# Editing a minibinder against SsuB

The target was SsuB, the aliphatic sulfonates import ATP-binding protein of *Albidiferax ferrireducens*.

Target sequence: MTTNSVTSGRRGEPLVLRDLSKRFGAREVLRNTQLRVEPGQFIAIVGRSGCGKSTLLRLVAGLETASAGSITVNDKLLTGLSDDTRIMFQDARLLPWKRIIDNVALGLPKDRRAEALKVLDQVGLADRANDWPARLSGGQRQRVSLARALVHKPRLLLLDEPLGALDALTRIEMHRLIEDLWRASGFTALLVTHDVQEAVALADRVILIEDGRIALDETVSLARPRSQGDAAFAALEKRILDRVLQKPAAPERESFTHPNDGEPRWPGVPAHGVRWAV

Starting binder: DESLEEFKDEYLKFMEKYMKKYKKDPKEFLQEQEKEFKGLQKIFKLDDEDIKEQKEYYKDPLEFFKKYIKDEE

Folding the sequences together gives this model.
């Protein structure tokens, strides 16, 4: 009875990677990765471009299939998309023809649509519920994307470079919001970012991936809330950043999962800008 | 509502400018975008009506949005 009441307050699920490998043709992007994430932990994965961190996130999401090894979530083998897992992308990917409230409520039964407004209020945008995505700033779009993920009460939240296109002040505001929602809800979080400061601000553990392998698994012993002005924060950030920079970036390799394939892209419409899909 | 009408006009003008910037085949671009977001149907749990709207949108976003706004009125 008593042990169940303690554990029943957690929403998060344990995540285990066992000898996880991923290849795209001849390129091995992840190599024998071992990782255990405890329920409710906030994990940040850092590394240079092309190191495998986004591929790892997609594997955990069930959007990619492992070449070898396995992933378990809550002791169950991951075989595809899970209803308990939600993803926040760098591009908010709001449906441009739907109002903000309708974007948040995607996949929600009609008797739960009032919850969409509640979560939208938690991200500070209840007064914009009837607006269209085109009227929002990039930071506001990301707040909506976070609300859309959280309304389903996920046990695992995946964050794929969620704030990479935002200015520094907006990023700080988003860090506070993400931390507040994580502490209130207790979900397990896995953040992929190239920004070491962001990793230290948010995470319980910072994991460095180098050449498809875990090179560092650092516990963040900073009290919450964290301040970038604290000497301990700056020291940890510097130590991790120096470790990331010790090894020169691997020579550029073509990858079919890499977003920059050399073709011109649709210019002038970033994820945080004006339009999502066009 | 005056503010909604202004928003519709701004949105439609922006869409036209955006489509013109590529100067290529907008149909090919929209097909590539639809393919890229194919997985979003599962991720966002789109129902059959949402999927239908998505398909209509990617055929002609400007015409779809004009109709969608009028029907919401």

Every structure and binding outcome here was computed, and nothing was measured.

## Helix 2 and its neighbours

Step 1 made the binder edits F44D and D50E. Phe44, in helix 2, lay against the target's Phe89, Arg93, Leu106 and Arg148, while Asp50, in helix 3, formed a salt bridge with target Lys98. The variant was predicted to be a far worse binder than the starting design, which remained the incumbent. No reliable pose emerged, plausibly because aspartate put a charge against a partly hydrophobic patch.

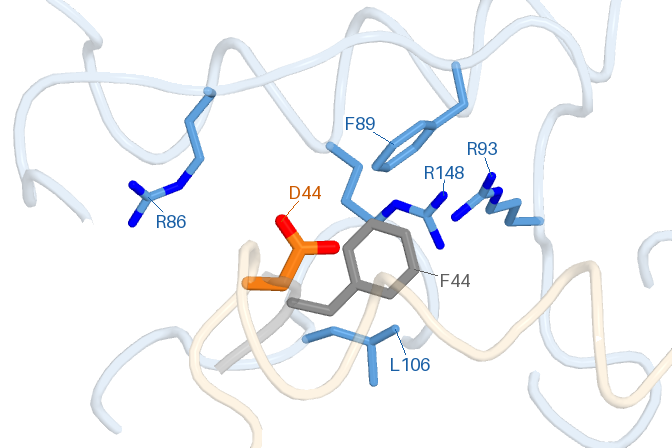
F44D near target Phe89, Arg93 and Arg148, with the old side chain gray, the new one orange and target residues blue. The close-ups each come from a single predicted structure, whose polar contacts are dashed; the text counts only contacts that most of the models share.

Step 2 changed helix 1 with F14Q, M15W and Y18K. Phe14 grazed target Val269, and the others had no lasting contact. Predicted binding worsened. The binder shifted and its Leu40 reached target Phe89, but none of the new residues engaged. Replacing two aromatics may have disturbed the binder's own packing.

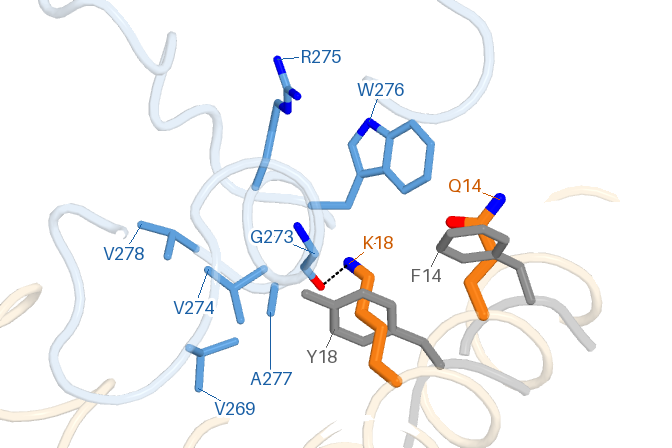
F14Q and Y18K, with target Val269 and Trp276.

Step 3 combined K42R with F44D. Lys42 rested on target Leu81, and Phe44 on the Phe89 patch. Following these edits, modelled binding was sharply reduced. Again no dependable pose formed, casting suspicion on the shared F44D.

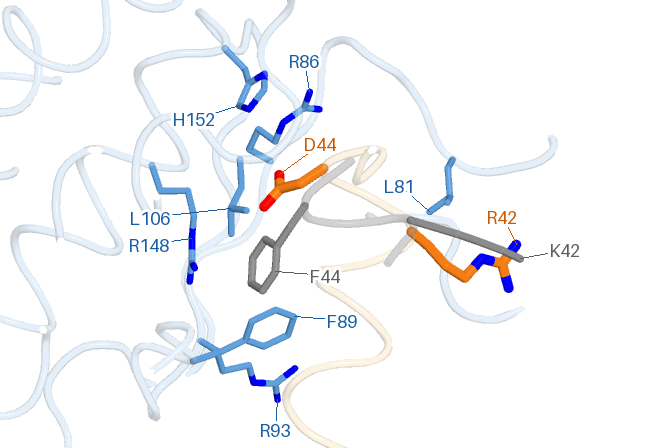
F44D and K42R, with target Leu81, Phe89 and Arg148.

Step 4 tried Y22K and F37L. Tyr22, in helix 1, made no steady contact, while Phe37, in helix 2, touched target Trp276. The pair seemed to hurt predicted binding badly. The binder could not be placed with confidence, perhaps because one or both rings supported its fold or interface.

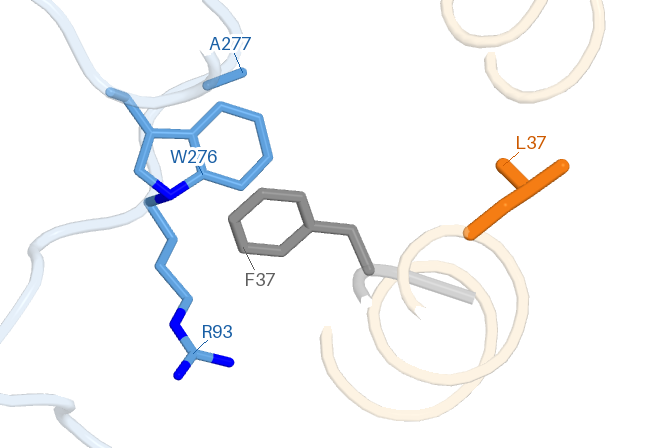
F37L laid onto the earlier pose, with target Arg93 and Trp276.

## The loop at position 45 and the surrounding helices

Step 5 introduced F7W and K45L. Phe7, in helix 1, had no regular partner. Lys45 formed a salt bridge with target Asp83 but also pressed against the positive Arg86. The edits probably boosted affinity, by the prediction, and this became the incumbent. In a shifted pose, Trp7 met the target's Trp132, Ala134 and Trp276, and Leu45 its Arg86, Gly107 and His152. Added aromatic packing, relief of charge repulsion or both could explain the gain.

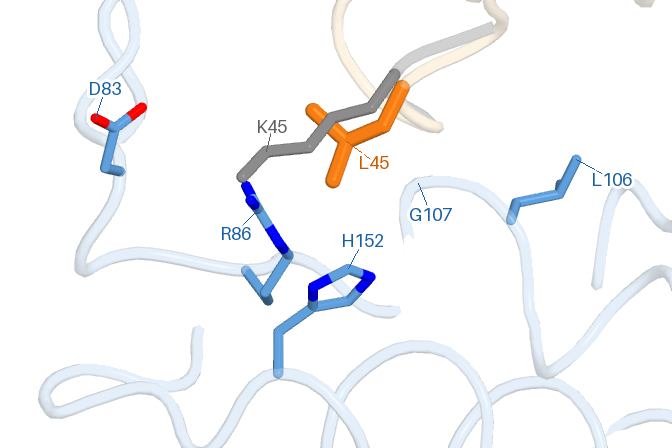
K45L among target Asp83, Arg86, Gly107 and His152.

Step 6 paired Y22N, away from the interface, with Y57L in helix 3, where tyrosine lay on target Pro96 and Trp97. The variant was modelled as a far worse binder than the incumbent. It had no convincing pose, and leucine may have been a poor substitute for a flat ring against those cyclic side chains.

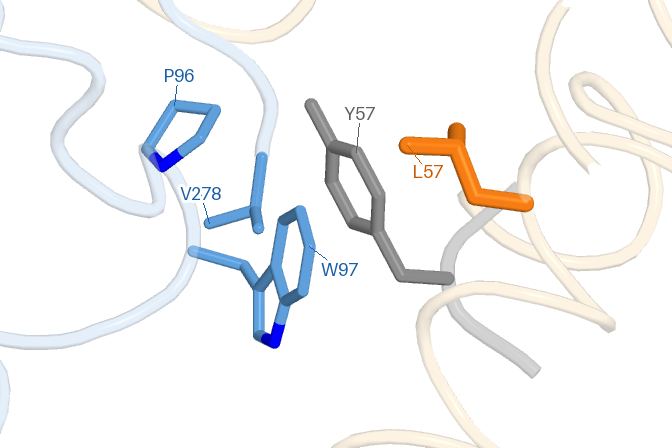
Y57L beside target Pro96 and Trp97.

Step 7 made L45F and F65L. Leu45 touched target Arg86, Gly107 and His152, and Phe65, in helix 4, touched target Trp97 and Trp132. Computed binding weakened. Phe45 kept only Arg86 and Leu65 only Trp97, suggesting a poorer fit at both sites.

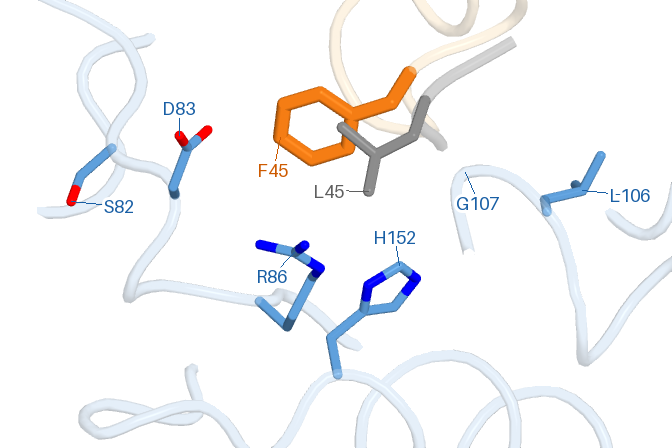
L45F near target Arg86, Gly107 and His152.

Step 8 applied L45K at the same loop site, with Y57F at the ring facing target Pro96 and Trp97. Afterward, predicted binding was reduced. Phe57 kept both partners. Lys45 regained the bridge to target Asp83 and made a backbone hydrogen bond with Gly107, but repulsion from Arg86 and packing lost elsewhere may have outweighed these.

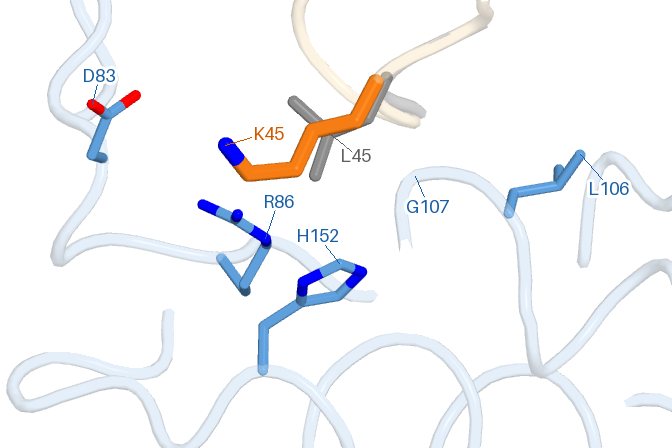
L45K with target Asp83, Arg86 and Gly107.

## The faces opposite target Phe89 and Trp97

Step 9 tried F37I and Q54F. Phe37 by then lay along the target from Arg93 to Pro96, and Gln54, in helix 3, touched target Trp97. The edits appeared to hurt modelled binding greatly. The binder moved, Ile37 lost steady contact, and Phe54 met target Leu95, Trp97 and Trp266. The new packing apparently could not replace the old.

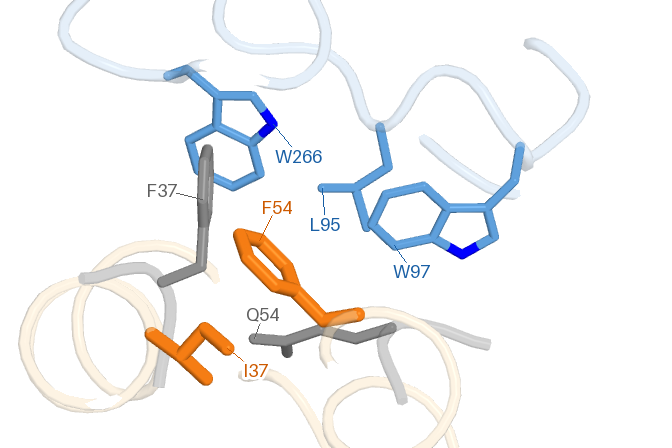
F37I and Q54F with target Leu95, Trp97 and Trp266, the old binder laid onto the new pose.

Step 10 made F44M and D50S. Phe44 contacted target Phe89, Arg93 and Arg148, and Asp50 paired with target Lys98. According to the prediction, this probably lowered affinity a great deal. No trustworthy pose remained, possibly because a rigid ring and a salt bridge went together.

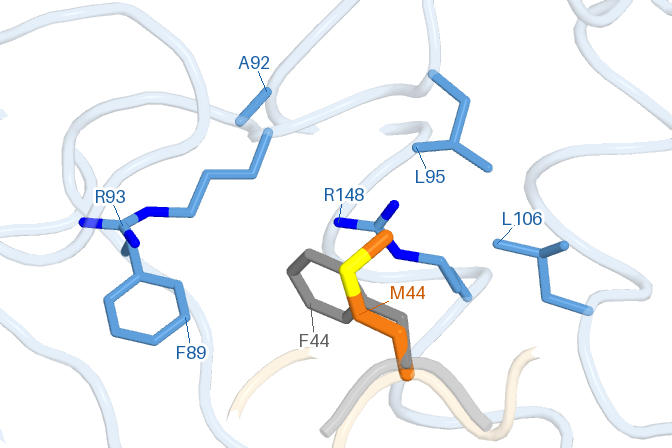
F44M beside target Phe89, Arg93 and Arg148.

Step 11 combined Y22N, off the interface, with F44W on that same patch. The variant was expected to be a worse binder than the incumbent. Trp44 kept all three partners and Asn22 gained none, so the contacts did not explain the loss.

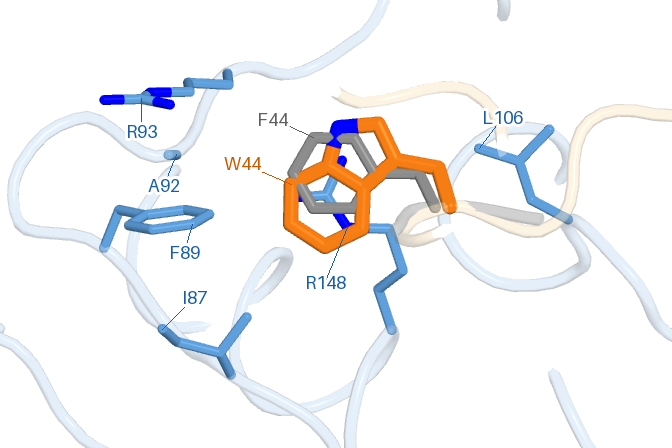
F44W beside target Phe89, Arg93 and Arg148.

Step 12 joined Q33F to Y57F. Gln33, in helix 2, brushed target Val274, and Tyr57 sat on target Pro96 and Trp97. Modelled binding worsened. Phe57 held its contacts and Phe33 found none. The pose shifted, parting binder Phe37 from target Arg93 and binder Leu46 from target Leu95, which may have cost more than new contacts with Trp97 repaid.

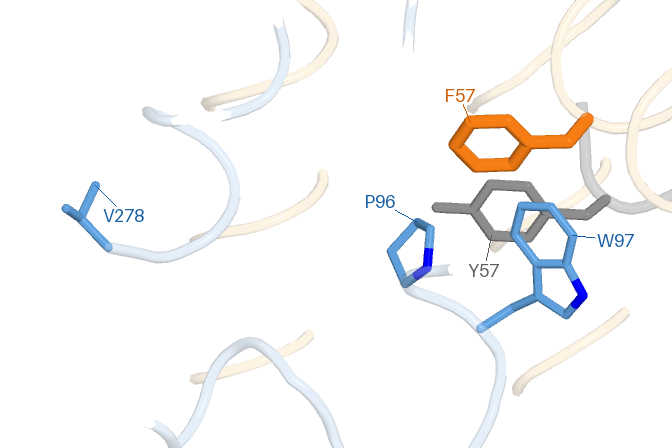
Y57F against target Pro96 and Trp97.

Step 13 made E53D and F65Y. Glu53, in helix 3, bridged to target Lys98, and Phe65 touched target Trp97 and Trp132. Following the edits, computed binding was reduced. In an altered pose, Asp53 touched Trp97 but lacked the salt bridge, perhaps being too short, and Tyr65 retained only Trp132.

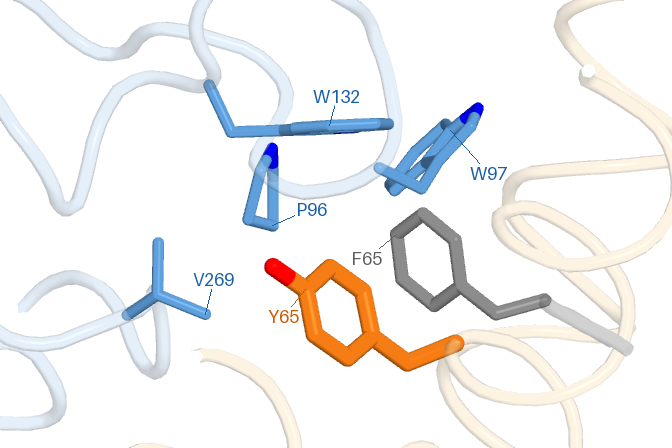
F65Y near target Trp97 and Trp132.

## The binder's N-terminus and the hydrophobic face

Step 14 introduced E2Q and I43V. Glu2, in the N-terminal loop, had no steady partner, while Ile43, in helix 2, touched target Leu63, Leu81 and Phe89. The pair seemed to help predicted binding and was carried forward. Val43 kept those neighbours. Gln2 nestled against target Asp131, Trp132 and Arg135, hydrogen bonding through its backbone to Arg99 and Asp131, and also to the backbone of Trp132. Removing a negative charge may have eased the approach to Asp131.

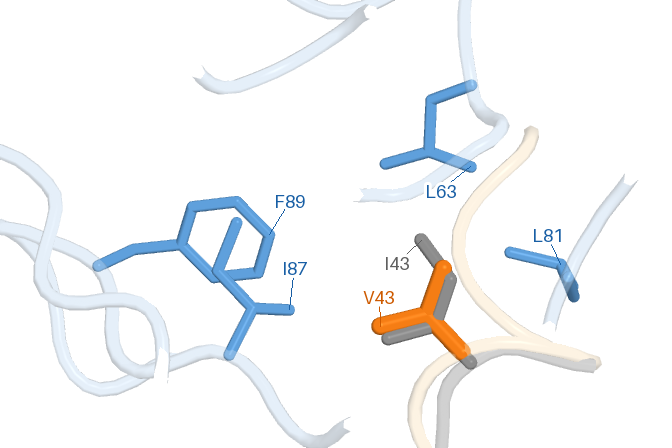
I43V among target Leu63, Leu81 and Phe89.

Step 15 made E10D, Y57F and D71E. Glu10, in helix 1, leaned on target Arg135 in a salt bridge, Tyr57 covered target Pro96 and Trp97, and Asp71, in helix 4, had no lasting contact. As modelled, the trio probably raised affinity, giving a new incumbent. Asp10 kept the bridge, Phe57 kept its partners and Glu71 stayed free. The pose shifted, bringing binder Trp7 and Tyr11 to the target's Pro96–Trp97 stretch while binder Phe65 let go. That rearrangement may explain the gain, but no single edit could be credited, and Y57F had also appeared in two losing variants.

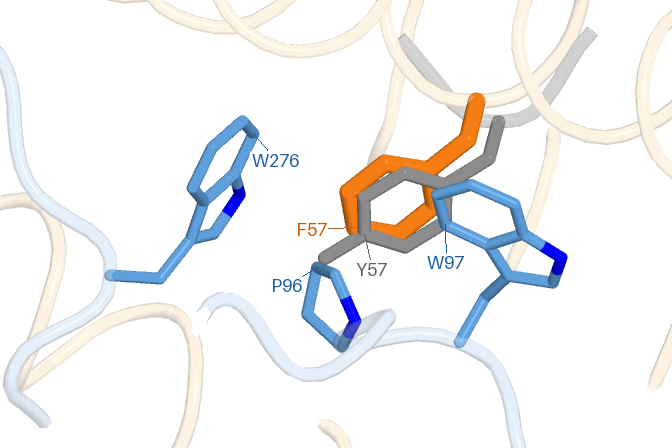
Y57F with target Pro96, Trp97 and Trp276.

Step 16 tried Q2N, L4V and D10Q. Gln2 engaged target Asp131, Trp132 and Arg135, Leu4 touched that same Trp132, and Asp10 paired with Arg135. The variant was predicted to be a far worse binder than the incumbent. The pose moved, Asn2 and Val4 disengaged, and Gln10 only skimmed target Ala134. Shorter side chains and a lost charge likely loosened this end together.

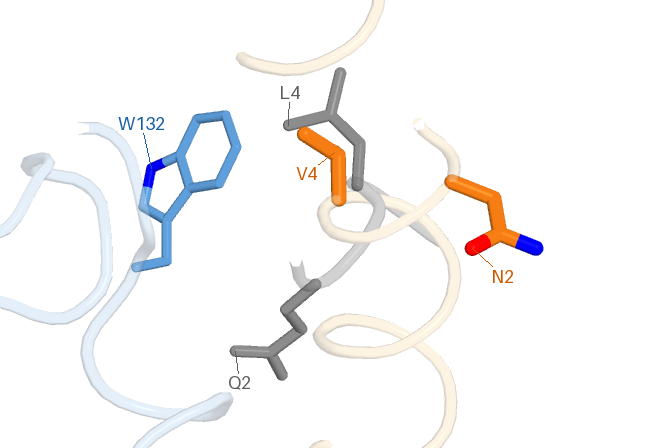
Q2N and L4V with target Trp132, the old binder laid onto the new pose.

## What SsuB wants from a binder

The best design came from step 15 and carried E2Q, F7W, E10D, I43V, K45L, Y57F and D71E. It was predicted to bind far better than the start, with a confidently modelled interface.

Final binder: DQSLEEWKDDYLKFMEKYMKKYKKDPKEFLQEQEKEFKGLQKVFLLDDEDIKEQKEFYKDPLEFFKKYIKEEE

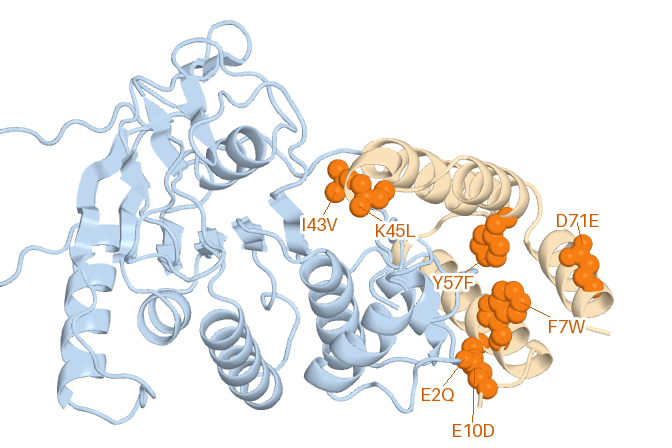
The final complex, with the target pale blue, the binder pale orange and side chains that differ from the start as orange spheres.

The predictions favored a hydrophobic centre: phenylalanine at binder position 44 against target Phe89, another at 37 against Leu95, an aromatic ring at 57 over Pro96 and Trp97, and leucine at 45 beside Arg86. Around target Trp132, they favored the binder's Gln2, Leu4 and Trp7. Acidic binder residues completed the interface, with Asp10 meeting target Arg135, and Asp50 and Glu53 meeting target Lys98.

Because edits always came in groups, each preference remained an inference. With that caution, the predictions argued against replacing Phe44, putting aliphatic residues at 37 or 57, placing lysine or phenylalanine at 45, shortening residues 2, 4 or 53, and neutralizing the acids at 10 and 50.